# Reading the interface between an antibody and FK506-binding protein 1

The target is FK506-binding protein 1: MSEELPQIEIVQEGDNTTFAKPGDTVTIHYDGKLTNGKEFDSSRKRGKPFTCTVGVGQVIKGWDISLTNNYGKGGANLPKISKGTKAILTIPPNLAYGPRGIPPIIGPNETLVFEVELLGVNGQ

The starting binder is an antibody Fv: VH: QVQLVQSGAEVKKPGASVKVSCKAFGYTFTGAFFHWVRQAPGQGLEWVGWIFPESGVTNYAQKFQGRVTMTRDTSISTAYMELSRLRSDDTAVYYCARTTLLEPYRYIWGQGTMVTVSS VL: DIQMTQSPSSVSASVGDRVTIACRASESISDWLNWYQQRPGKAPQLLIYAADDLFSGVPSRFSGSGSGTDFTLTINSLQPEDFATYYCQQDYSVSLTFGGGTKLEIK

Computed backbone of the complex, before any changes:
């Protein structure tokens, strides 16, 4: 397991009671950008929220760590994300696509910035 | 549920080409990556390449560069792998496997397509 | 391309045994190493990603370790369903490569 953590900036507080844990299904809106501001993906532009299971390797590691508060382990400067939270996730490359990238969309060793809104946990 | 269904078995002579299809059901084709992996009888797995259907961008293993072409038809949610100038050591089961941008480890595999190259 | 070398090529073991399988990369791949299980006639299934992370639904008797060039898959207390072939695979580079495989056979 990598010791590196994503950076999370809380833009809008959620309910502070409903948190995802490993194995939970979340519903989330996101806009993904490179550090130069170029958008590479957006659930909002597709017009429907994204649903995934977190903490189990289904999504990039930076999302798993951010959405489960480091698999329940927490970390320095790692705010929790509850239902209703809007946050900015800054995800280093080893928690995303690493030295390979996903060319031409995402180059090697790219840091990713996600604006996320956690809409629900297990249908709540 | 997402499912990948591949075209049927092929028997080819040396020097010919084969085109294997992989049709995706149960999701949008956009945002997906399709890998092609082969396995000769009694042998290990060998990555052939991938295609990102949204843009058509491909990446091939060096061994197959110049002999493989991966394409897609987004209107029918189908990825293709064509291998030319076939040799007997191209005899293998050819698998397609799909991941997505945000779910890079979540592979969904087709059932495999046996390609036999014999004179 | 990064070469992946597995050892042993085969191993015979009994139900209940502990088995380790080694994988070596020709250059450092950090922790970008995955382990797959393949049962006869079936497509491969992911067990471990990022060297030591257990994929969803995989039993805890499977574990991975290592970083850089040397990696290990460990199976504690073998079960009858674990007799299969195991592959390591790097996704550090855009050209993915697999190890040669390790066939685990019942003794």
């Amino acid at each position: 397991m990598s010791e590196e953590l994503p950076q999370i900036e809380i833009v809008q507080e959620g309910d502070n009671t409903t948190f995802a844990k490993p194995g939970d299904t979340v519903t989330i809106h996101y806009d993904g950008k490179l550090t130069n501001g170029k958008e590479f993906d957006s659930s909002r532009k597709r017009g429907k929220p994204f649903t995934c299971t977190v903490g189990v390797g289904q999504v990039i590691k930076g999302w798993d760590i951010s959405l489960t508060n480091n698999y329940g382990k927490g970390g320095a400067n790692l705010p929790k994300i509850s239902k209703g939270t809007k946050a900015i996730l800054t995800i280093p490359p080893n928690l995303a696509y690493g030295p390979r990238g996903i060319p031409p969309i995402i180059g090697p060793n790219e840091t990713l910035v996600f604006e996320v809104e956690l809409l629900g946990v297990n249908g709540q | 549920q997402v499912q990948l269904v591949q075209s049927g078995a092929e028997v080819k002579k040396p020097g010919a080409s084969v085109k294997v299809s992989c049709k995706a059901f149960g999701y949008t084709f956009t945002g997906a990556f399709f890998h092609w992996v082969r396995q000769a009888p009694g042998q290990g797995l060998e990555w052939v390449g991938w295609i990102f259907p949204e843009s058509g961008v491909t990446n091939y293993a060096q061994k197959f560069q110049g002999r493989v072409t991966m394409t897609r038809d987004t209107s029918i949610s189908t990825a293709y792998m064509e291998l030319s100038r076939l040799r007997s050591d191209d005899t293998a089961v050819y698998y397609c496997a799909r991941t997505t941008l945000l779910e890079p480890y979540r592979y969904i595999w087709g059932q495999g397509t046996m390609v036999t190259v014999s004179s | 391309d990064i070469q992946m070398t597995q050892s042993p090529s085969s191993v015979s073991a009994s139900v209940g045994d502990r088995v380790t399988i080694a994988c070596r990369a020709s250059e450092s791949i950090s922790d970008w190493l995955n382990w797959y299980q393949q049962r006869p006639g079936k497509a491969p299934q992911l067990l471990i990603y990022a060297a030591d992370d257990l994929f969803s639904g995989v039993p805890s008797r499977f574990s991975g370790s290592g970083s850089g060039t040397d990696f290990t898959l460990t199976i504690n207390s073998l079960q009858p369903e674990d007799f299969a072939t195991y592959y390591c695979q790097q996704d550090y580079s855009v050209s993915l490569t697999f190890g040669g495989g390790t066939k685990l056979e019942i003794k």

Numbering runs sequentially along each chain, not by an antibody scheme. Binder residues are marked heavy or light; all others belong to the target.

The site is a pocket lined by Y30, F50, V59, I60, W63, Y97 and F114, and the heavy CDR3 loop reaches into it. On one side, the target loop from G98 to I106 meets both antibody chains. On another, the stretch from V56 to Q58 meets light CDR2 and heavy CDR3.

Every structure here, and every gain or loss, is a computational estimate rather than a measurement. Each step mutates the template, the best design so far, and is compared with it.

## Step 1: Heavy L101F, L102I and E103N

Problem: Is predicted binding impaired by L to F at heavy position 101, L to I at 102 and E to N at 103?

Solution: Yes, severely, so the starting design remains the template. Heavy F101 adds contacts with F40, I105 and I106, and heavy I102 trades packing against I60 for V59. Heavy N103 loses the glutamate's contact with F50. With three neighbors changing together, we cannot assign the blame.

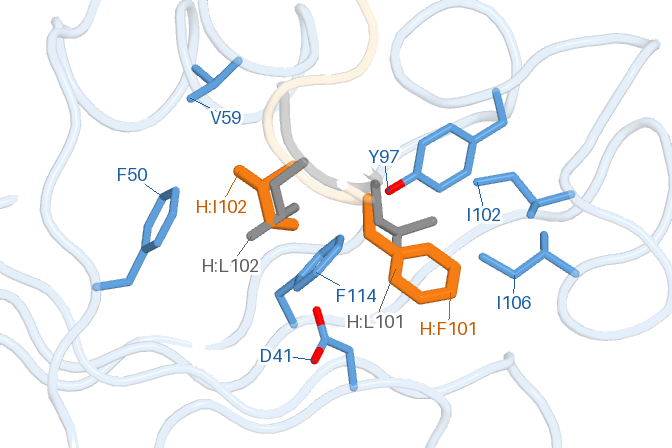
Heavy L102I and L101F are shown with target F50, V59 and Y97, with old side chains gray, new ones orange and target residues blue. These views use one predicted model apiece and draw its polar contacts as dashes; some don't hold up in repeat predictions, and the text doesn't count them.

## Step 2: Light D52N, D53T and F55P

Problem: How would D to N at light position 52, D to T at 53 and F to P at 55 change the interaction?

Solution: They are predicted to weaken it, and we discard them. The two aspartates make little or no contact, but light F55 rests against G57, which proline fails to do. Light S56 also loses its backbone hydrogen bond with V56, suggesting that light CDR2 sits less snugly.

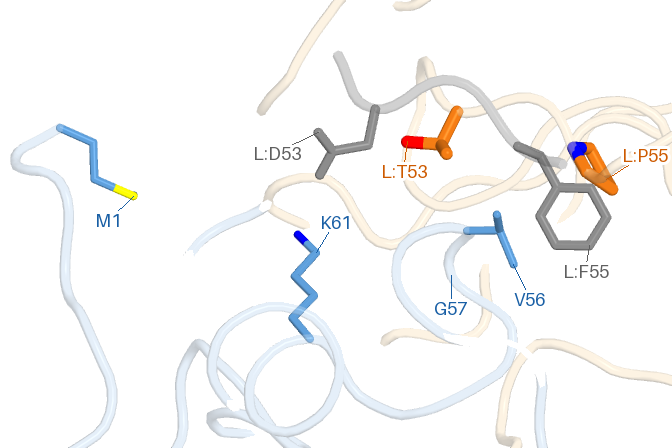
Light F55P and D53T appear with target V56, G57 and K61.

## Step 3: Light D91L and S93F

Problem: Classify the modelled effect on affinity of D to L at light position 91 and S to F at 93: enhancing, neutral or detrimental?

Solution: Detrimental, so the template stands. In light CDR3, position 91 exchanges packing against R100 for a backbone hydrogen bond to it. Light F93 only grazes R100, as the serine does, and light V94 loses P103. The added hydrophobic bulk seems to find nothing to settle against.

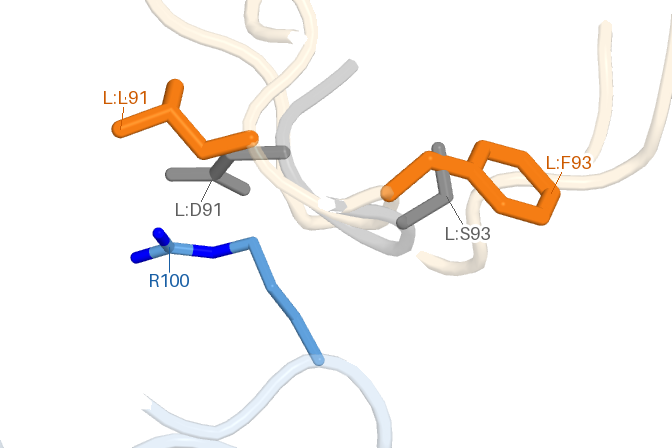
Light D91L and S93F are drawn with target R100.

## Step 4: Light F55S and D91P

Problem: Is computed binding impaired by F to S at light position 55 and D to P at 91?

Solution: Yes, impaired, and neither mutation is kept. Light S55 gives up G57 and light P91 gives up R100. New contacts arise, including a salt bridge from light E27 to R100, but heavy L101 and L102 lose packing against D41 and I60 respectively. The whole antibody appears to shift.

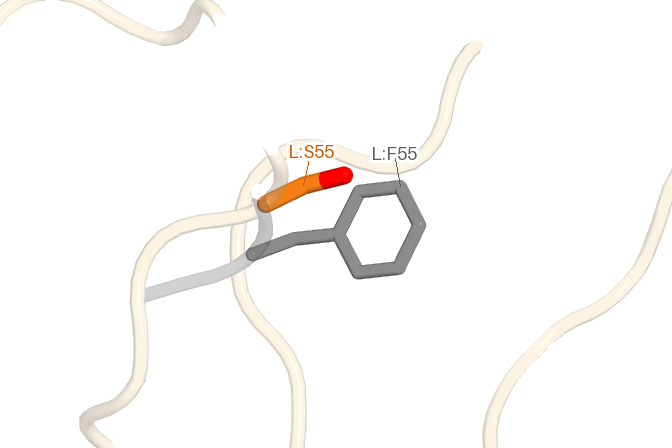
Light F55S is shown with the old binder laid onto the new pose and no target residue near enough to draw.

## Step 5: Heavy L102I and P104A

Problem: How would L to I at heavy position 102 and P to A at 104 change the interaction?

Solution: They are predicted to strengthen it, and this becomes the template. Heavy I102 keeps the aromatic contacts and the backbone hydrogen bond with I60, while its packing moves from I60 to V59. Heavy A104 holds I60 but loses Y97. Isoleucine, branched nearer the backbone, may fit the pocket better, or removing proline may relax the loop.

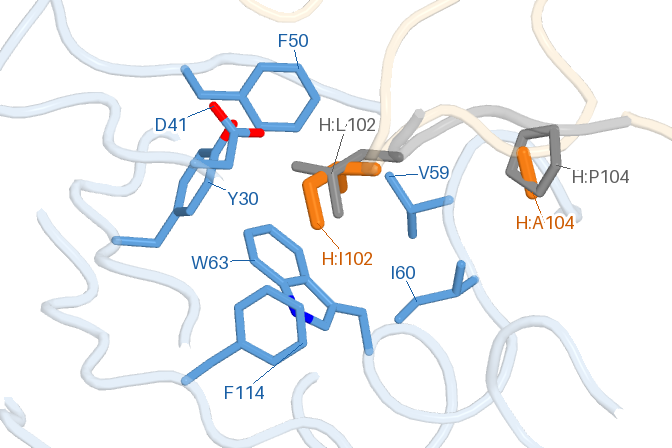
Heavy L102I and P104A are shown among target Y30, F50, V59, I60 and W63.

## Step 6: Heavy R106Y and light D91W

Problem: Are R to Y at heavy position 106 and D to W at light position 91 together enhancing, neutral or detrimental for predicted affinity?

Solution: Strongly detrimental, and we drop both. Heavy Y106 still touches Q58 but lacks the arginine's hydrogen bond. Light W91 loses both the packing and the backbone hydrogen bond that aspartate makes with R100 in this template. Large rings may be poor substitutes at these polar contacts.

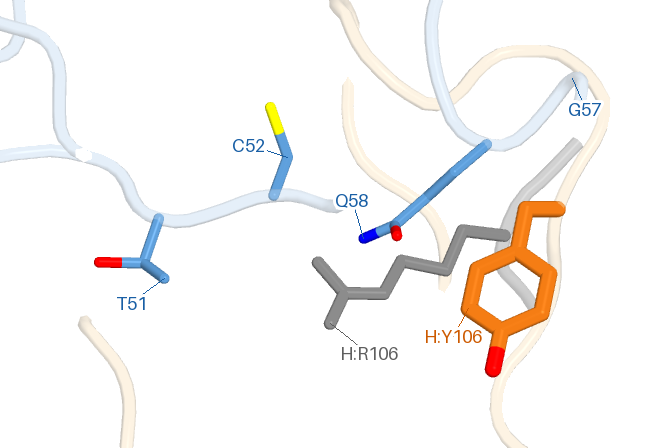
Heavy R106Y appears with target T51, C52, G57 and Q58.

## Step 7: Heavy G31N, L101F and Y105R

Problem: Is modelled binding impaired by G to N at heavy position 31, L to F at 101 and Y to R at 105?

Solution: Yes, greatly, so the template is unchanged. Heavy N31 gains a hydrogen bond to D41, and heavy F101 adds I106. Heavy R105 loses the tyrosine's faint contact with G57 and Q58, and heavy A104 leaves I60. These modest losses do not readily explain so large a drop.

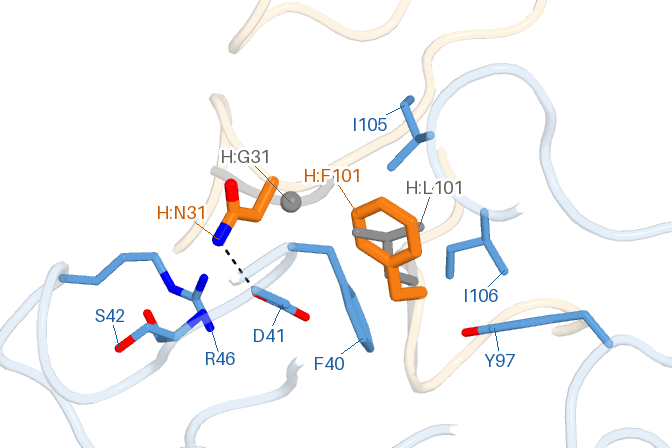
Heavy L101F and G31N are drawn with target F40, D41, R46 and I106.

## Step 8: Heavy I102P and E103S

Problem: How would I to P at heavy position 102 and E to S at 103 change the interaction?

Solution: They are expected to weaken it sharply, and neither is kept. The antibody cannot be placed reliably, so there are no new contacts to read. In the template, heavy I102 fills the pocket and heavy E103 lies against F50. Proline restricts the backbone and lacks an amide hydrogen, so it may disrupt the pairing with I60.

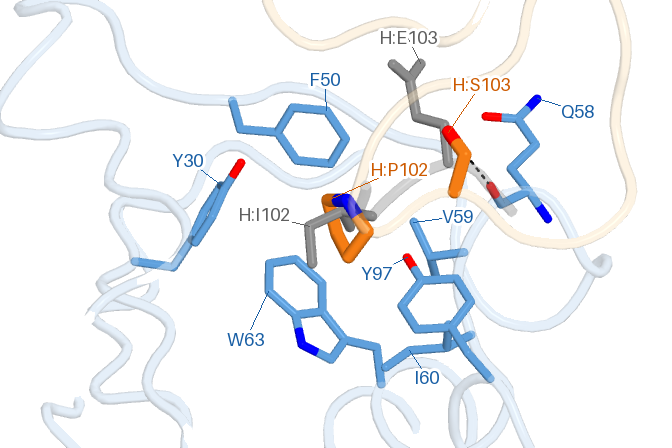
Heavy I102P and E103S are shown with target F50, Q58, I60 and W63.

## Step 9: Heavy Y27E, T30W and E103T

Problem: Classify Y to E at heavy position 27, T to W at 30 and E to T at 103: enhancing, neutral or detrimental for computed affinity?

Solution: Highly detrimental, and the template stays. In heavy CDR1, the tryptophan gains packing and a backbone hydrogen bond with R46, while removing the tyrosine costs a contact with K48. Heavy T103 still meets F50, but heavy A104 loses I60. No single cause stands out.

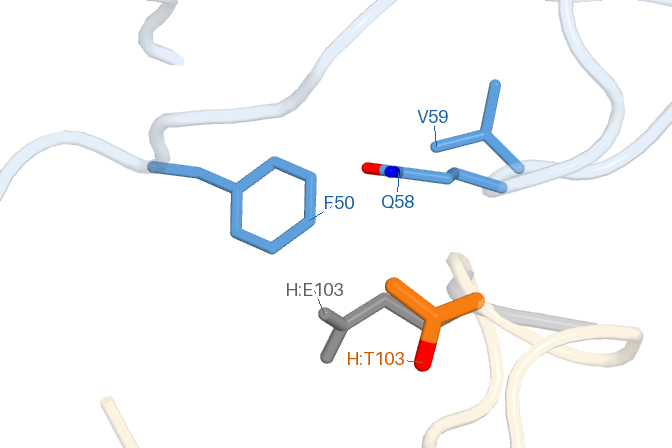
Heavy E103T appears with target F50, Q58 and V59.

## Step 10: Heavy L101F and E103S, light F55Y

Problem: Is predicted binding impaired by L to F at heavy position 101, E to S at heavy 103 and F to Y at light 55?

Solution: Yes, impaired, so we keep the template. Heavy F101 adds I106 and light Y55 adds Q58. Heavy S103 trades packing against F50 for a hydrogen bond to the Q58 backbone, and heavy A104 loses I60. The packing lost around the pocket may outweigh the gains.

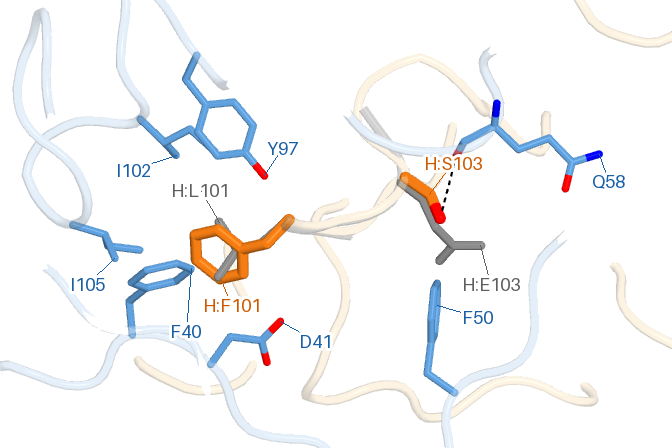
Heavy L101F and E103S are drawn with target F40, F50, Q58 and Y97.

## Step 11: Heavy L101W and A104V

Problem: How would L to W at heavy position 101 and A to V at 104 change the interaction?

Solution: They are predicted to strengthen it, and both enter the template. Heavy W101 keeps the leucine's contacts and adds packing against Y97 and I106. Heavy V104 holds I60, reaches Y97 and forms a backbone hydrogen bond with Q58. Together, the larger side chains plausibly fill this hydrophobic region better, although light Y49 loses its V56 contact and its hydrogen bond to G57.

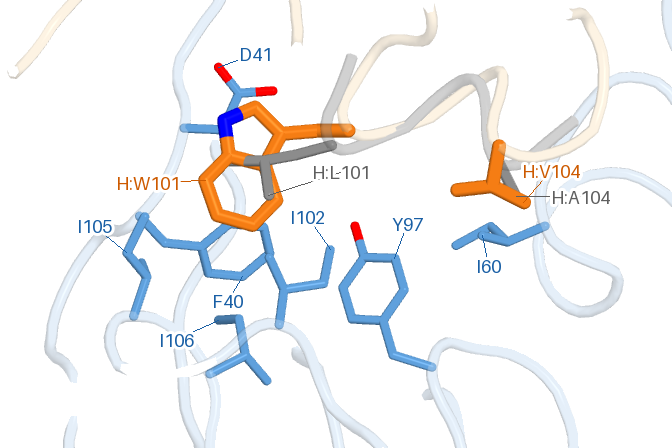
Heavy L101W and A104V are shown among target F40, I60, Y97 and I106.

## Step 12: Heavy G31N, E103S and Y105R

Problem: Are G to N at heavy position 31, E to S at 103 and Y to R at 105 enhancing, neutral or detrimental for modelled affinity?

Solution: Severely detrimental, and all are discarded. No trustworthy arrangement of the complex emerges. In the template, heavy Y105 rests on G57 and pairs its backbone with that of Q58, while heavy E103 meets F50. Removing a negative charge and adding a positive one nearby may unsettle the loop.

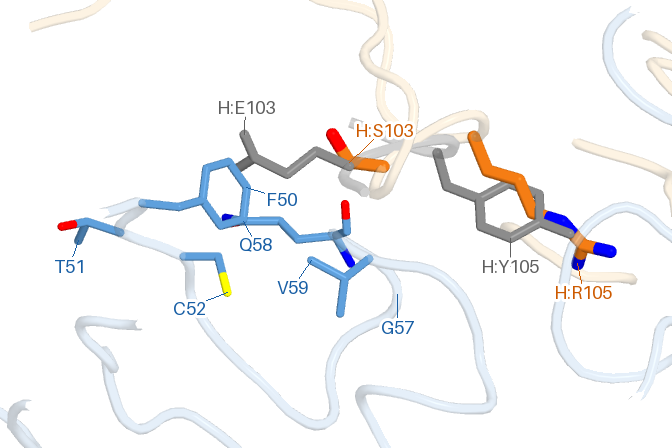
Heavy E103S and Y105R appear with target F50, G57 and Q58.

## Step 13: Heavy W101F and E103S, light F55Y

Problem: Is computed binding impaired by W to F at heavy position 101, E to S at heavy 103 and F to Y at light 55?

Solution: Yes, impaired, and the template holds. Heavy F101 loses packing against Y97 but keeps its backbone hydrogen bond there, and light Y55 preserves the contacts with G57 and Q58. Heavy S103 only brushes F50, and heavy V104 loses its backbone bond with Q58. Serine may support this loop less well than glutamate.

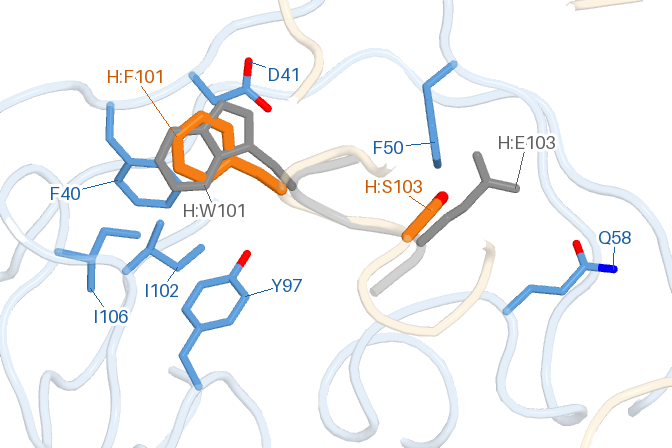
Heavy W101F and E103S are drawn with target F40, F50, Q58 and Y97.

## Step 14: Heavy I102F and light D31S

Problem: How would I to F at heavy position 102 and D to S at light position 31 change the interaction?

Solution: They are expected to weaken it greatly, so we keep neither. Heavy F102 touches Y30 and F50 but loses V59, W63, F114 and the backbone bond with I60. Light position 31 has no lasting contact in either form, so the likelier cause is a ring too bulky to seat deeply.

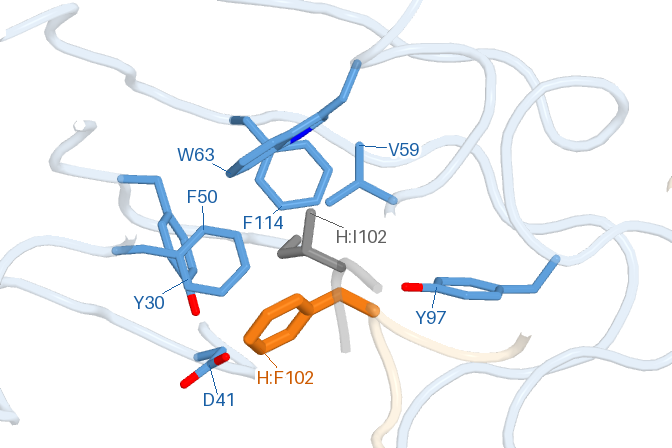
Heavy I102F is shown with target Y30, F50, V59, W63 and F114.

## Step 15: Heavy V57I and W101F, light F55Y

Problem: Classify V to I at heavy position 57, W to F at heavy 101 and F to Y at light 55: enhancing, neutral or detrimental for predicted affinity?

Solution: Enhancing, and all three join the template. Heavy I57, in CDR2, keeps P104 and extends to I105. Heavy F101 again gives up packing against Y97, and light Y55 retains G57 and Q58. Compare step 13, which shares those two mutations: the reversal comes from adding heavy I57, keeping heavy E103, or both.

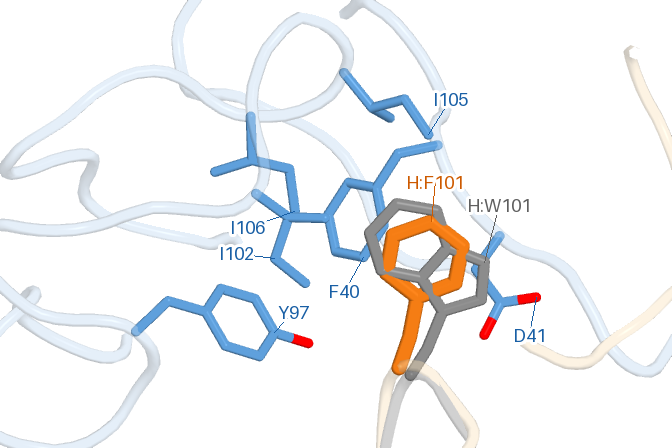
Heavy W101F appears with target F40, D41, Y97, I102, I105 and I106.

## Step 16: Light Y55M and V94Q

Problem: Is modelled binding impaired by Y to M at light position 55 and V to Q at 94?

Solution: Yes, badly, and the template stands. Light Q94 still meets P103, but light M55 loses G57 and Q58. Heavy V104 and Y105 both lose their backbone bonds with Q58, suggesting that the ring at light position 55 helps hold heavy CDR3 in place.

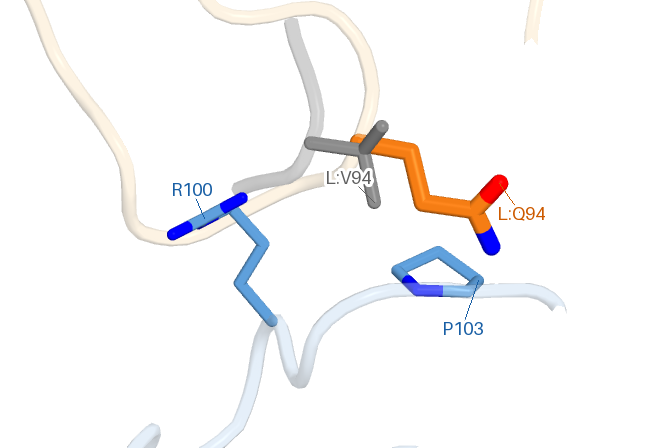
Light V94Q is drawn with target R100 and P103.

## The resulting design

The best design comes from step 15: VH: QVQLVQSGAEVKKPGASVKVSCKAFGYTFTGAFFHWVRQAPGQGLEWVGWIFPESGITNYAQKFQGRVTMTRDTSISTAYMELSRLRSDDTAVYYCARTTFIEVYRYIWGQGTMVTVSS VL: DIQMTQSPSSVSASVGDRVTIACRASESISDWLNWYQQRPGKAPQLLIYAADDLYSGVPSRFSGSGSGTDFTLTINSLQPEDFATYYCQQDYSVSLTFGGGTKLEIK

It differs from the start by heavy V57I, L101F, L102I and P104V, plus light F55Y. It is predicted to be far better, and its interface is modelled with confidence.

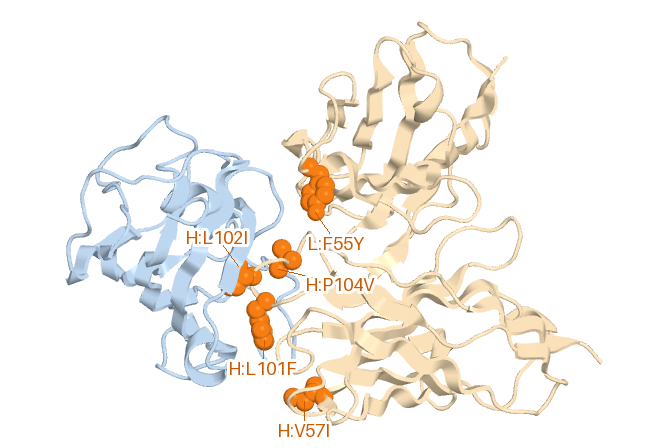
The whole final complex shows the target in pale blue, the binder in pale orange and the side chains that differ from the start as orange spheres.

## What this target wants from a binder

The predictions favor a heavy CDR3 that combines hydrophobic fit with backbone hydrogen bonds to Q58, I60 and Y97. Isoleucine at heavy 102 suits the aromatic pocket, and valine at heavy 104 covers I60 and Y97. An aromatic ring at heavy 101 spans F40, I102, I105 and I106, although phenylalanine there also appears in several losing combinations.

Around the pocket, they favor phenylalanine or tyrosine at light 55 against G57 and Q58, and an aliphatic side chain such as isoleucine at heavy 57 against P104 and I105. They also favor keeping heavy E103 beside F50 and light D91 beside R100. Every step that replaces either loses ground, though neither is mutated alone.

The predictions disfavor combinations that put proline or phenylalanine at heavy 102, arginine at heavy 105, tyrosine at heavy 106, or a nonaromatic residue at light 55. New contacts at the edge do not appear to compensate for loosening heavy CDR3 in the pocket.